Substitutions in a nanobody against a PilZ domain-containing protein

The target is a PilZ domain-containing protein from Pseudoduganella.

Target sequence: MPEPISDQRRAHVRRLLKVEASLSDNASPHVWRAQLIDIARMGVGFVTSEVLPEEGHFVLDFRFPDSDIHDKVEIVIVYRRAIGTEGRYHYGARIHAMTQDCVDRIVEYVTRAEPHNGQLR

Starting nanobody, numbered sequentially along the chain like the target: QVQLQESGGGLVQAGGSLRLSCAASGSISRLSSMTWYRQAPGKQREWVATMALLSPPHYASSVEGRFTLSRDNAKNTVYLQMNSLKPEDTAVYYCNLWENLKSYWGQGTQVTVSS

Predicted structure:
């Protein structure tokens, strides 16, 4: 096992999070579907084949694995990159705002070195 | 509950400046996210700029370099300083706040830029 990283340094770590998500902008009723790839305290990565505006403020709605809680975070897209030849895009987004409860869930998720060691609660 | 009130709109000549305010009442956490949108006649509402707690402000490409966000946390107010105004900036400007799974909108303030 590698030596433990300090808690402060772990709070900035990006961790894989593969869950379904939806995006909306607050200006219209349209909802885009996406799949999260990873998450950190300050950002998220996701993929989609739907066409999103290249700039704008979005609300990202997702659930952590085995959770019934819908976490909603506000994001701004930072980059977009085509992946493969199939019309899919990888997006990187910065998180602007979220509830304190959501902050706590993200920080807990990204700071655990081994989220499930064969034990479930 | 959160209530938002915009102010500062008006009529200004091209090249001029205006400062919009969006004041929030109620319990909000350090203006964690307050976003300006605008809607010109006959057009869809478009995003203008976002003041965020966790990152620097972000601006739509059409206003970057001309518009600046700032905030006064003691007054729960975000300001949009609009410089070098153009006729295409003419719109009703709305502020929007997302808080505790709810979206709140102000009533809007009219900005008219004459040529």
């Amino acid at each position: 096992m590698p030596e433990p990283i300090s808690d402060q340094r772990r709070a900035h770590v990006r961790r894989l999070l593969k869950v379904e998500a939806s995006l909306s902008d607050n200006a219209s009723p349209h909802v885009w579907r996406a799949q999260l790839i990873d998450i950190a305290r300050m950002g998220v990565g996701f993929v989609t084949s739907e066409v999103l505006p290249e700039e704008g403020h979005f609300v990202l709605d997702f659930r952590f694995p085995d959770s019934d809680i819908h976490d909603k975070v506000e994001i701004v897209i930072v980059y977009r990159r085509a992946i493969g030849t199939e019309g899919r895009y990888h997006y990187g987004a910065r998180i602007h705002a979220m509830t304190q409860d959501c902050v706590d869930r993200i920080v807990e998720y990204v700071t655990r070195a081994e989220p499930h060691n064969g034990q479930l609660r | 509950q959160v209530q938002l009130q915009e102010s500062g709109g008006g009529l200004v000549q091209a090249g001029g400046s205006l400062r919009l305010s969006c004041a929030a009442s109620g319990s909000i956490s350090r203006l964690s996210s307050m976003t300006w949108y605008r809607q010109a006649p006959g057009k869809q509402r478009e995003w203008v700029a976002t003041m965020a707690l966790l990152s620097p402000p972000h601006y739509a490409s059409s206003v970057e370099g001309r518009f600046t966000l700032s905030r006064d946390n003691a007054k729960n107010t975000v300001y949009l300083q609009m410089n070098s105004l153009k006729p295409e900036d003419t719109a009703v400007y709305y502020c929007n706040l997302w808080e505790n799974l709810k979206s709140y909108w102000g009533q809007g303030t009219q900005v008219t830029v004459s040529s």

Every structure and every effect on binding is a computational judgement of a predicted interface, not a measurement.

1. The first candidate carries L53G and is compared with the starting design, which serves as the reference until another surpasses it. Leu53, in the binder's CDR2, only grazes target His96. The predicted verdict is detrimental. The candidate cannot be placed reliably on the target. So slight a contact hardly explains the loss, though glycine may make the loop too flexible.

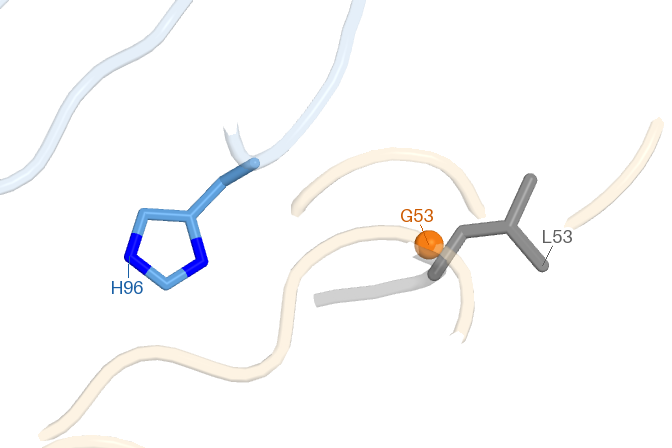
L53G laid onto the reference pose near target His96, with the old side chain gray, the new residue orange and the target blue. Only one of the repeated predictions is pictured each time, with dashes for its possible hydrogen bonds; the text follows the consensus of the predictions, so the two can differ.

2. T50V replaces a hydroxyl with a methyl group at CDR2 Thr50, which rests against target His96. In its presence, predicted binding appears diminished. No dependable pose emerges. Since valine is nearly the shape of threonine, the polar group probably matters here.

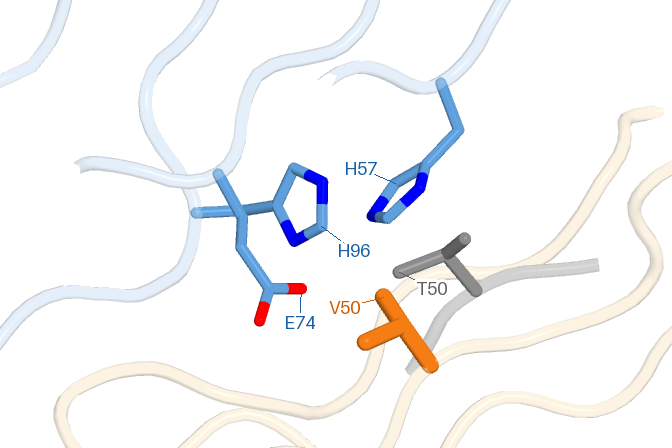
T50V with target His57, Glu74 and His96.

3. L54F enlarges CDR2 Leu54, which lies against target Met42, His96 and Met98. If the binder takes on this substitution, its engagement is expected to be impaired. The new contacts are uncertain, but a rigid aromatic ring may fit this methionine-lined patch less well than leucine.

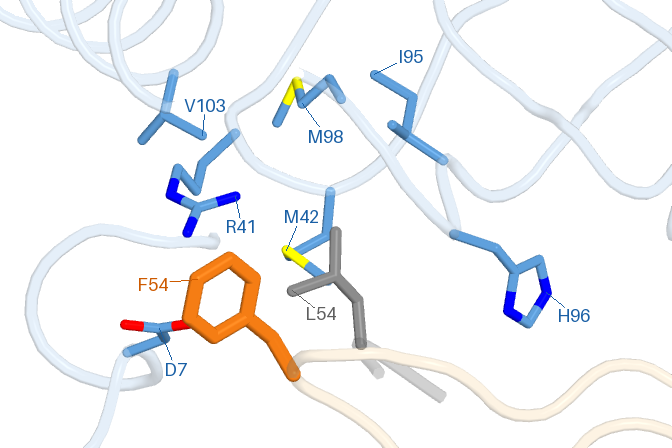
L54F among target residues including Met42, His96 and Met98.

4. H58F and W98E come together. CDR2 His58 contacts target Val76, Arg94 and His96, while CDR3 Trp98 contacts target Lys72 and Glu74. The computed verdict on the pair is unfavorable. No pose is trustworthy. Trading a broad ring for a negative charge near target Glu74 is a plausible cause, although neither substitution is isolated.

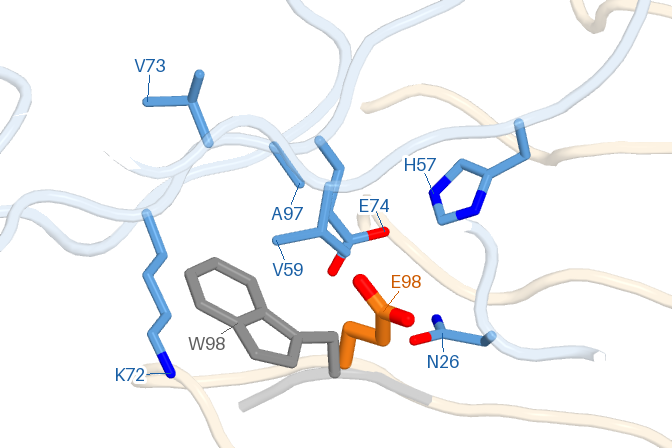
W98E laid onto the reference pose, with target residues including Val59, Lys72 and Glu74.

5. S55V puts a branched, nonpolar side chain at CDR2 Ser55, which touches target Arg94. With valine present, predicted binding appears greatly enhanced, and this candidate becomes the reference. Val55 meets both Arg94 and His96 of the target. In CDR1, Leu31 gains a backbone-to-backbone hydrogen bond with target Met98 and packing against target Gln100 and Val103. These gains apparently outweigh three lost contacts, from binder His58, Asn96 and Leu101 to target Arg94, Asn26 and Lys72, respectively. Fuller packing at position 55 may seat the whole binder better.

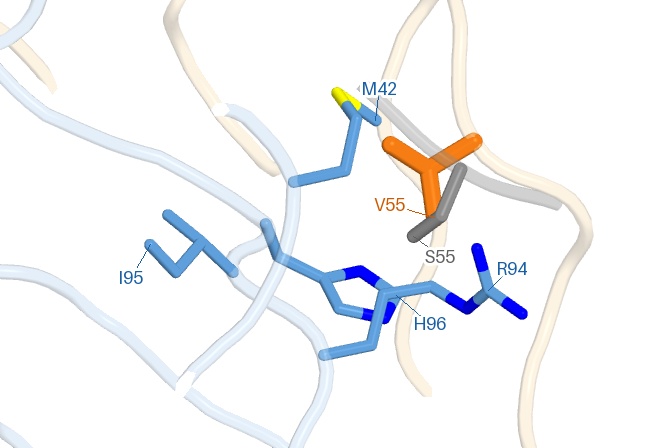
S55V with target Met42, Arg94, Ile95 and His96.

6. N100D gives a negative charge to CDR3 Asn100, which brushes target Thr99. Should the binder adopt it, engagement is predicted to be severely impaired. The complex has no reliable arrangement. The old contact does not account for this, though the charge may be costly to shield from water or may disturb the loop.

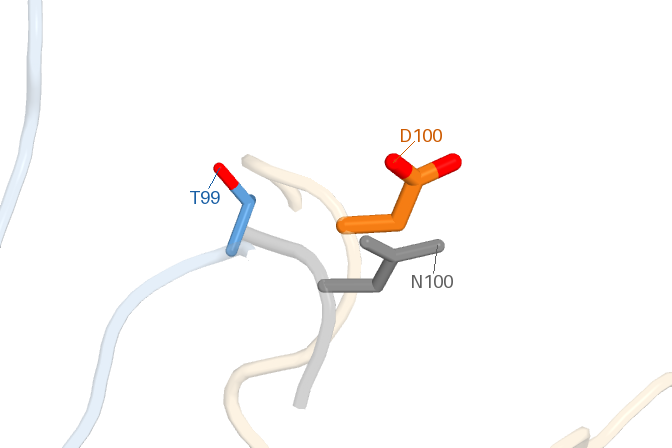
N100D beside target Thr99.

7. S33A is paired with W98F. CDR1 Ser33 hydrogen-bonds to target Glu74, and binder Trp98 now spans target Val59, Lys72, Val73, Glu74 and Ala97. The prediction judges the pair strongly detrimental. The binder's placement is uncertain. Losing the hydroxyl, shrinking the ring, or both could weaken recognition around target Glu74.

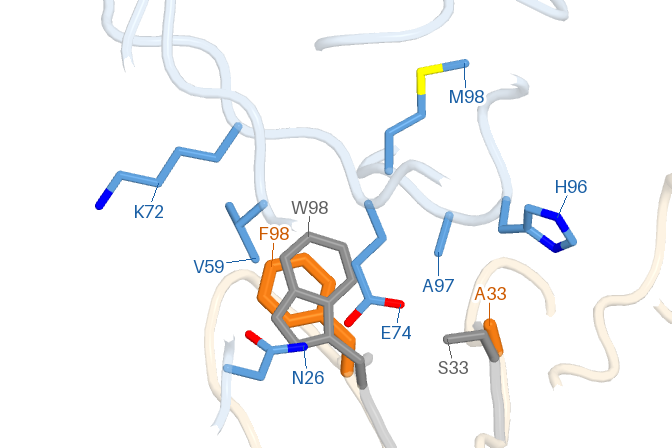
W98F and S33A with target residues including Val59, Lys72, Glu74 and Ala97.

8. S32L adds bulk at CDR1 Ser32, in marginal contact with target His96 and Ala97. In its presence, modelled binding appears sharply diminished. No convincing pose is found. A lightly touching residue need not have room to grow, and leucine may crowd the target or its own loop.

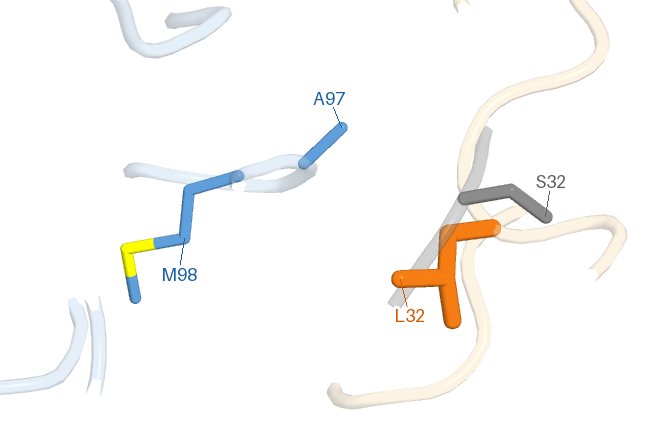
S32L with target Ala97 and Met98.

9. W98Y alone alters the CDR3 tryptophan that covers target Val59, Lys72, Val73, Glu74 and Ala97. If the binder takes on tyrosine, its engagement is expected to suffer greatly. New contacts cannot be assigned with confidence. Aromatic character alone seems insufficient, probably because spanning these residues takes the larger indole ring.

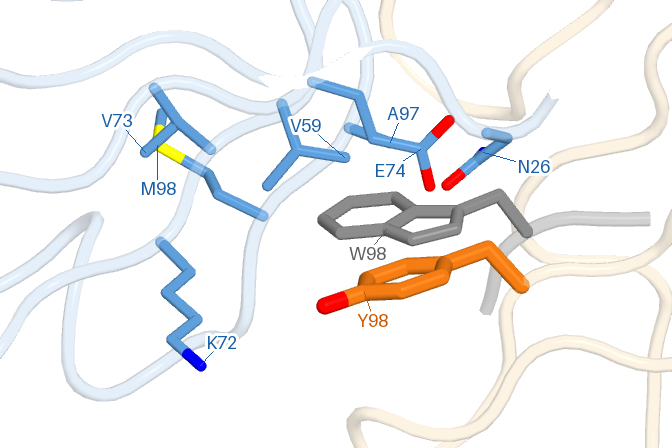
W98Y with target residues including Val59, Lys72, Val73 and Glu74.

10. W98F returns with S103H, both in CDR3. Trp98 covers the same patch around target Val73, while Ser103 just reaches target Asn26. The computed verdict is strongly unfavorable. The pose is unresolved. The result agrees with a need for tryptophan, although the histidine may contribute.

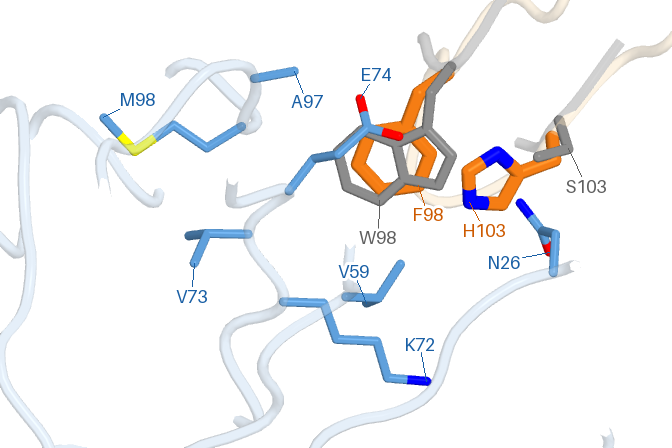
W98F and S103H with target residues including Asn26, Lys72 and Glu74.

11. S33G removes the CDR1 side chain that hydrogen-bonds to target Glu74. With glycine in place, predicted binding appears much diminished. The binder finds no settled position. Both candidates lacking this hydroxyl fare badly, which suggests that the bond matters, though glycine may also loosen the backbone.

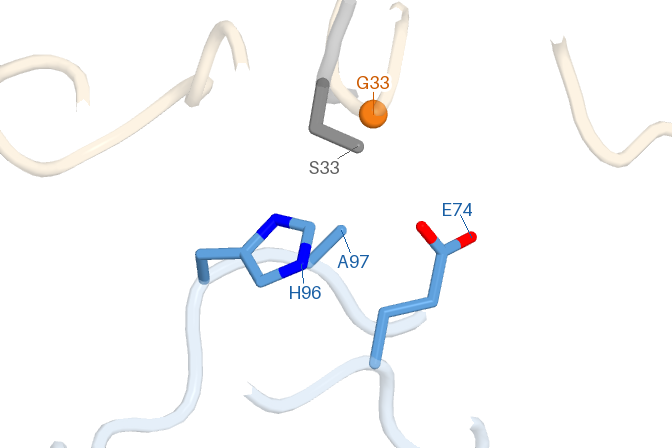
S33G with target Glu74, His96 and Ala97.

12. T35H accompanies S103G. CDR1 Thr35 lightly touches target His57 and Glu74, as CDR3 Ser103 does target Asn26. If the binder takes on both, its engagement is predicted to be greatly impaired. Yet His35 packs against target His57 and hydrogen-bonds to Glu74, Gly103 still grazes target Asn26, and binder Trp47, Trp98 and Leu101 each gain a contact. Against this, binder Leu31 loses its backbone bond to target Met98 and its packing against Gln100 and Val103. The larger histidine may shift the binder, gaining local contacts at the expense of more valuable ones, but its effect is not isolated.

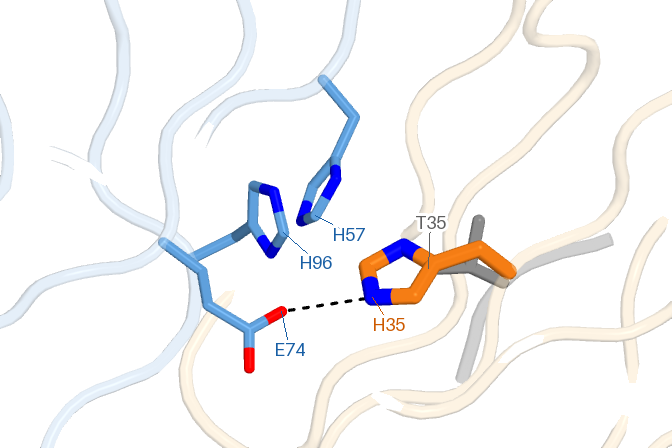
T35H with target His57, Glu74 and His96.

13. A52S is combined with S103N. CDR2 Ala52 rests on target His96, and CDR3 Ser103 skims target Asn26. The predicted verdict is beneficial, and both substitutions join S55V in the reference. Ser52 keeps the packing and adds a hydrogen bond to the backbone of target His96, while Asn103 hydrogen-bonds to target Asn26. Each modest extension seems to reach a polar partner without crowding, though their shares of the gain are unknown.

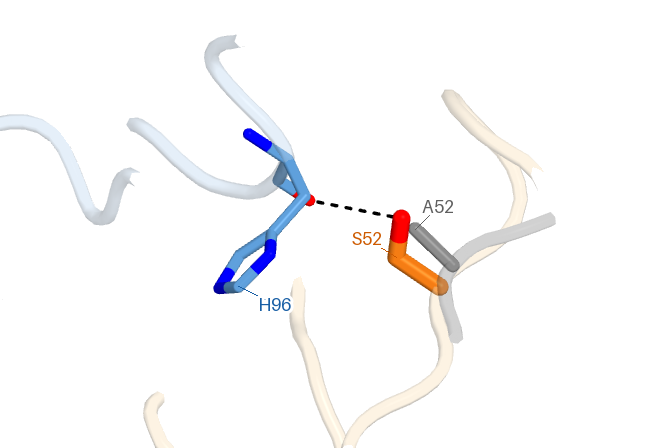
A52S beside target His96.

14. S32T and S52Y enlarge two binder serines. Ser32 in CDR1 brushes target His96 and Ala97, and Ser52 in CDR2 both packs against target His96 and bonds to its backbone. In their presence, computed binding appears greatly diminished. No reliable pose remains. Tyrosine probably cannot fit where serine makes its short-range bond, and the added methyl at position 32 may also crowd the site.

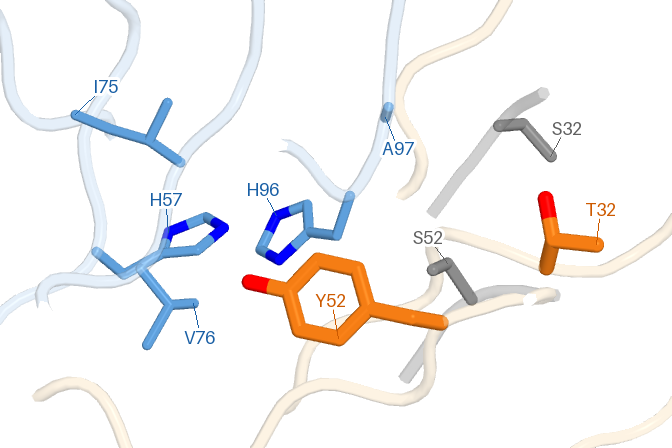
S52Y and S32T laid onto the reference pose, with target residues including Val76, His96 and Ala97.

15. L31I is paired with L54P. CDR1 Leu31 bonds through its backbone to target Met98 and contacts target Gln100 and Val103, while CDR2 Leu54 lies against target His96. With both adopted, engagement is expected to be severely impaired. Ile31 has no persistent target contact, and Pro54 only grazes target Met42. Binder Tyr37 and Trp98 also lose their packing against target Ala27 and Met98, respectively. Isoleucine's branching near the backbone or proline's constrained ring could distort the loops.

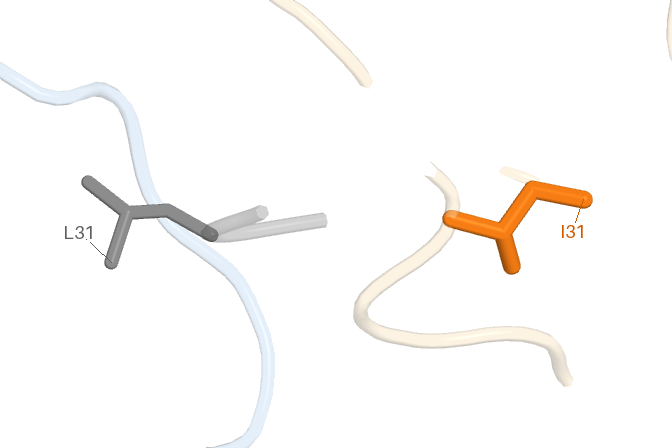
L31I, with the reference binder laid onto the candidate's pose.

16. T50S and S52W both alter CDR2. Thr50 contacts target His57 and His96, and Ser52 hydrogen-bonds to the backbone of target His96. The prediction rates this pair highly detrimental. Its pose is undetermined. As with tyrosine, a large ring at position 52 likely sacrifices the bond and overfills the space, though losing the methyl of Thr50 may add to the cost.

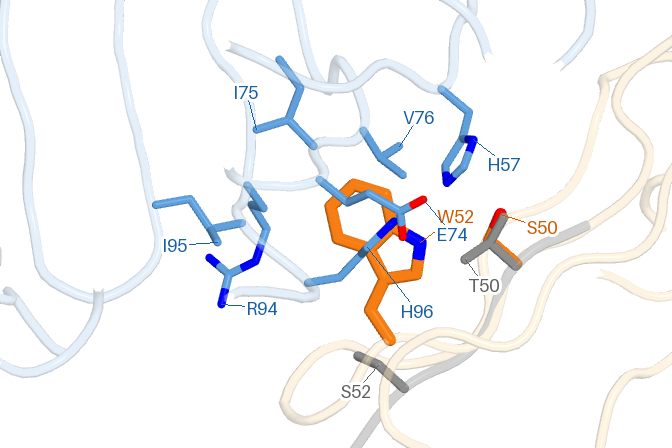
S52W and T50S laid onto the reference pose, with target residues including His57, Val76 and His96.

17. L31G strips the side chain from CDR1 Leu31, which touches target Gln100 and Val103 and shares a backbone hydrogen bond with target Met98. In its presence, predicted binding appears essentially unaffected, and the reference keeps leucine. Gly31 loses the side-chain contacts but retains the backbone bond, and binder Ser52 no longer packs against target His96. The backbone thus seems to be the important part of position 31.

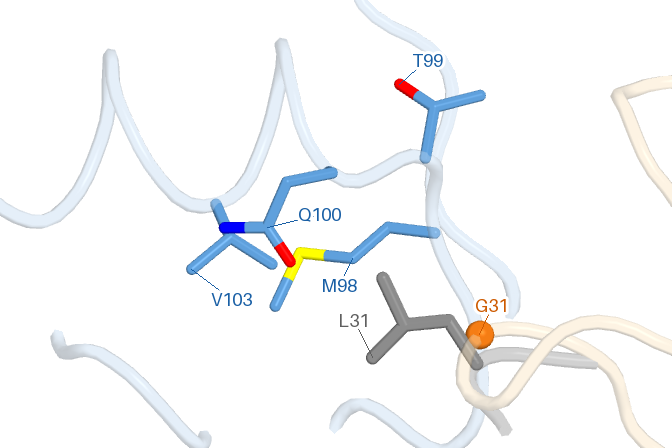
L31G with target Met98, Thr99, Gln100 and Val103.

18. H58A shortens CDR2 His58, which in the reference packs only against target Val76. If the binder takes on alanine, its engagement is predicted to be enhanced, and the substitution is kept. Ala58 still meets target Val76, while target His57 loses a hydrogen bond from binder Tyr37 and packing from binder Thr50. The contacts do not explain the gain. Perhaps a methyl group suits this nonpolar spot better than a bulky, polar ring.

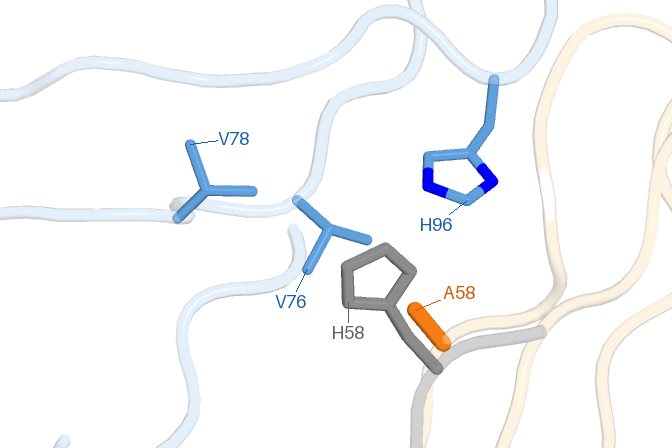
H58A with target Val76, Val78 and His96.

The best design carries A52S, S55V, H58A and S103N. Its interface is modelled with confidence, and its predicted binding is far better than that of the starting nanobody.

Final sequence: QVQLQESGGGLVQAGGSLRLSCAASGSISRLSSMTWYRQAPGKQREWVATMSLLVPPAYASSVEGRFTLSRDNAKNTVYLQMNSLKPEDTAVYYCNLWENLKNYWGQGTQVTVSS

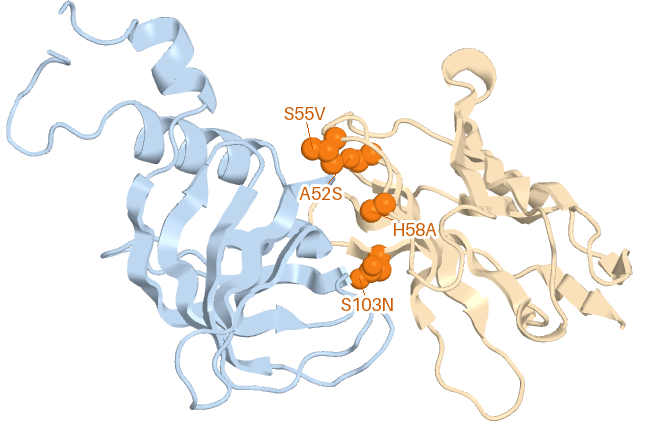
The final complex, with the target pale blue, the binder pale orange and the side chains that differ from the start as orange spheres.

The predictions favor a binder that surrounds target His96 with compact CDR2 side chains: threonine at 50, a small hydrogen-bonding serine at 52, leucine at 54 and valine at 55, which gives the largest gain. Beside target Val76, alanine at binder position 58 is preferred to histidine.

Around target Glu74, they favor the hydroxyl of binder Ser33 and the full indole of Trp98. Binder position 31 appears to need its backbone bond to target Met98 more than its side chain, and asparagine at 103 supplies a polar partner for target Asn26. The binder's framework, left unvaried, completes the interface, with Tyr37 and Arg45 on target Ala27, Trp47, Ala60 and Ser61 around target Glu55, and Trp105 on target Asn26.

The predictions disfavor smaller rings at binder position 98, glycine at 33 or 53, leucine at 32, valine at 50, phenylalanine at 54 and aspartate at 100. On the evidence of paired substitutions, they also disfavor large aromatics at 52 and changes that pull position 31 away from target Met98, even when new contacts form elsewhere.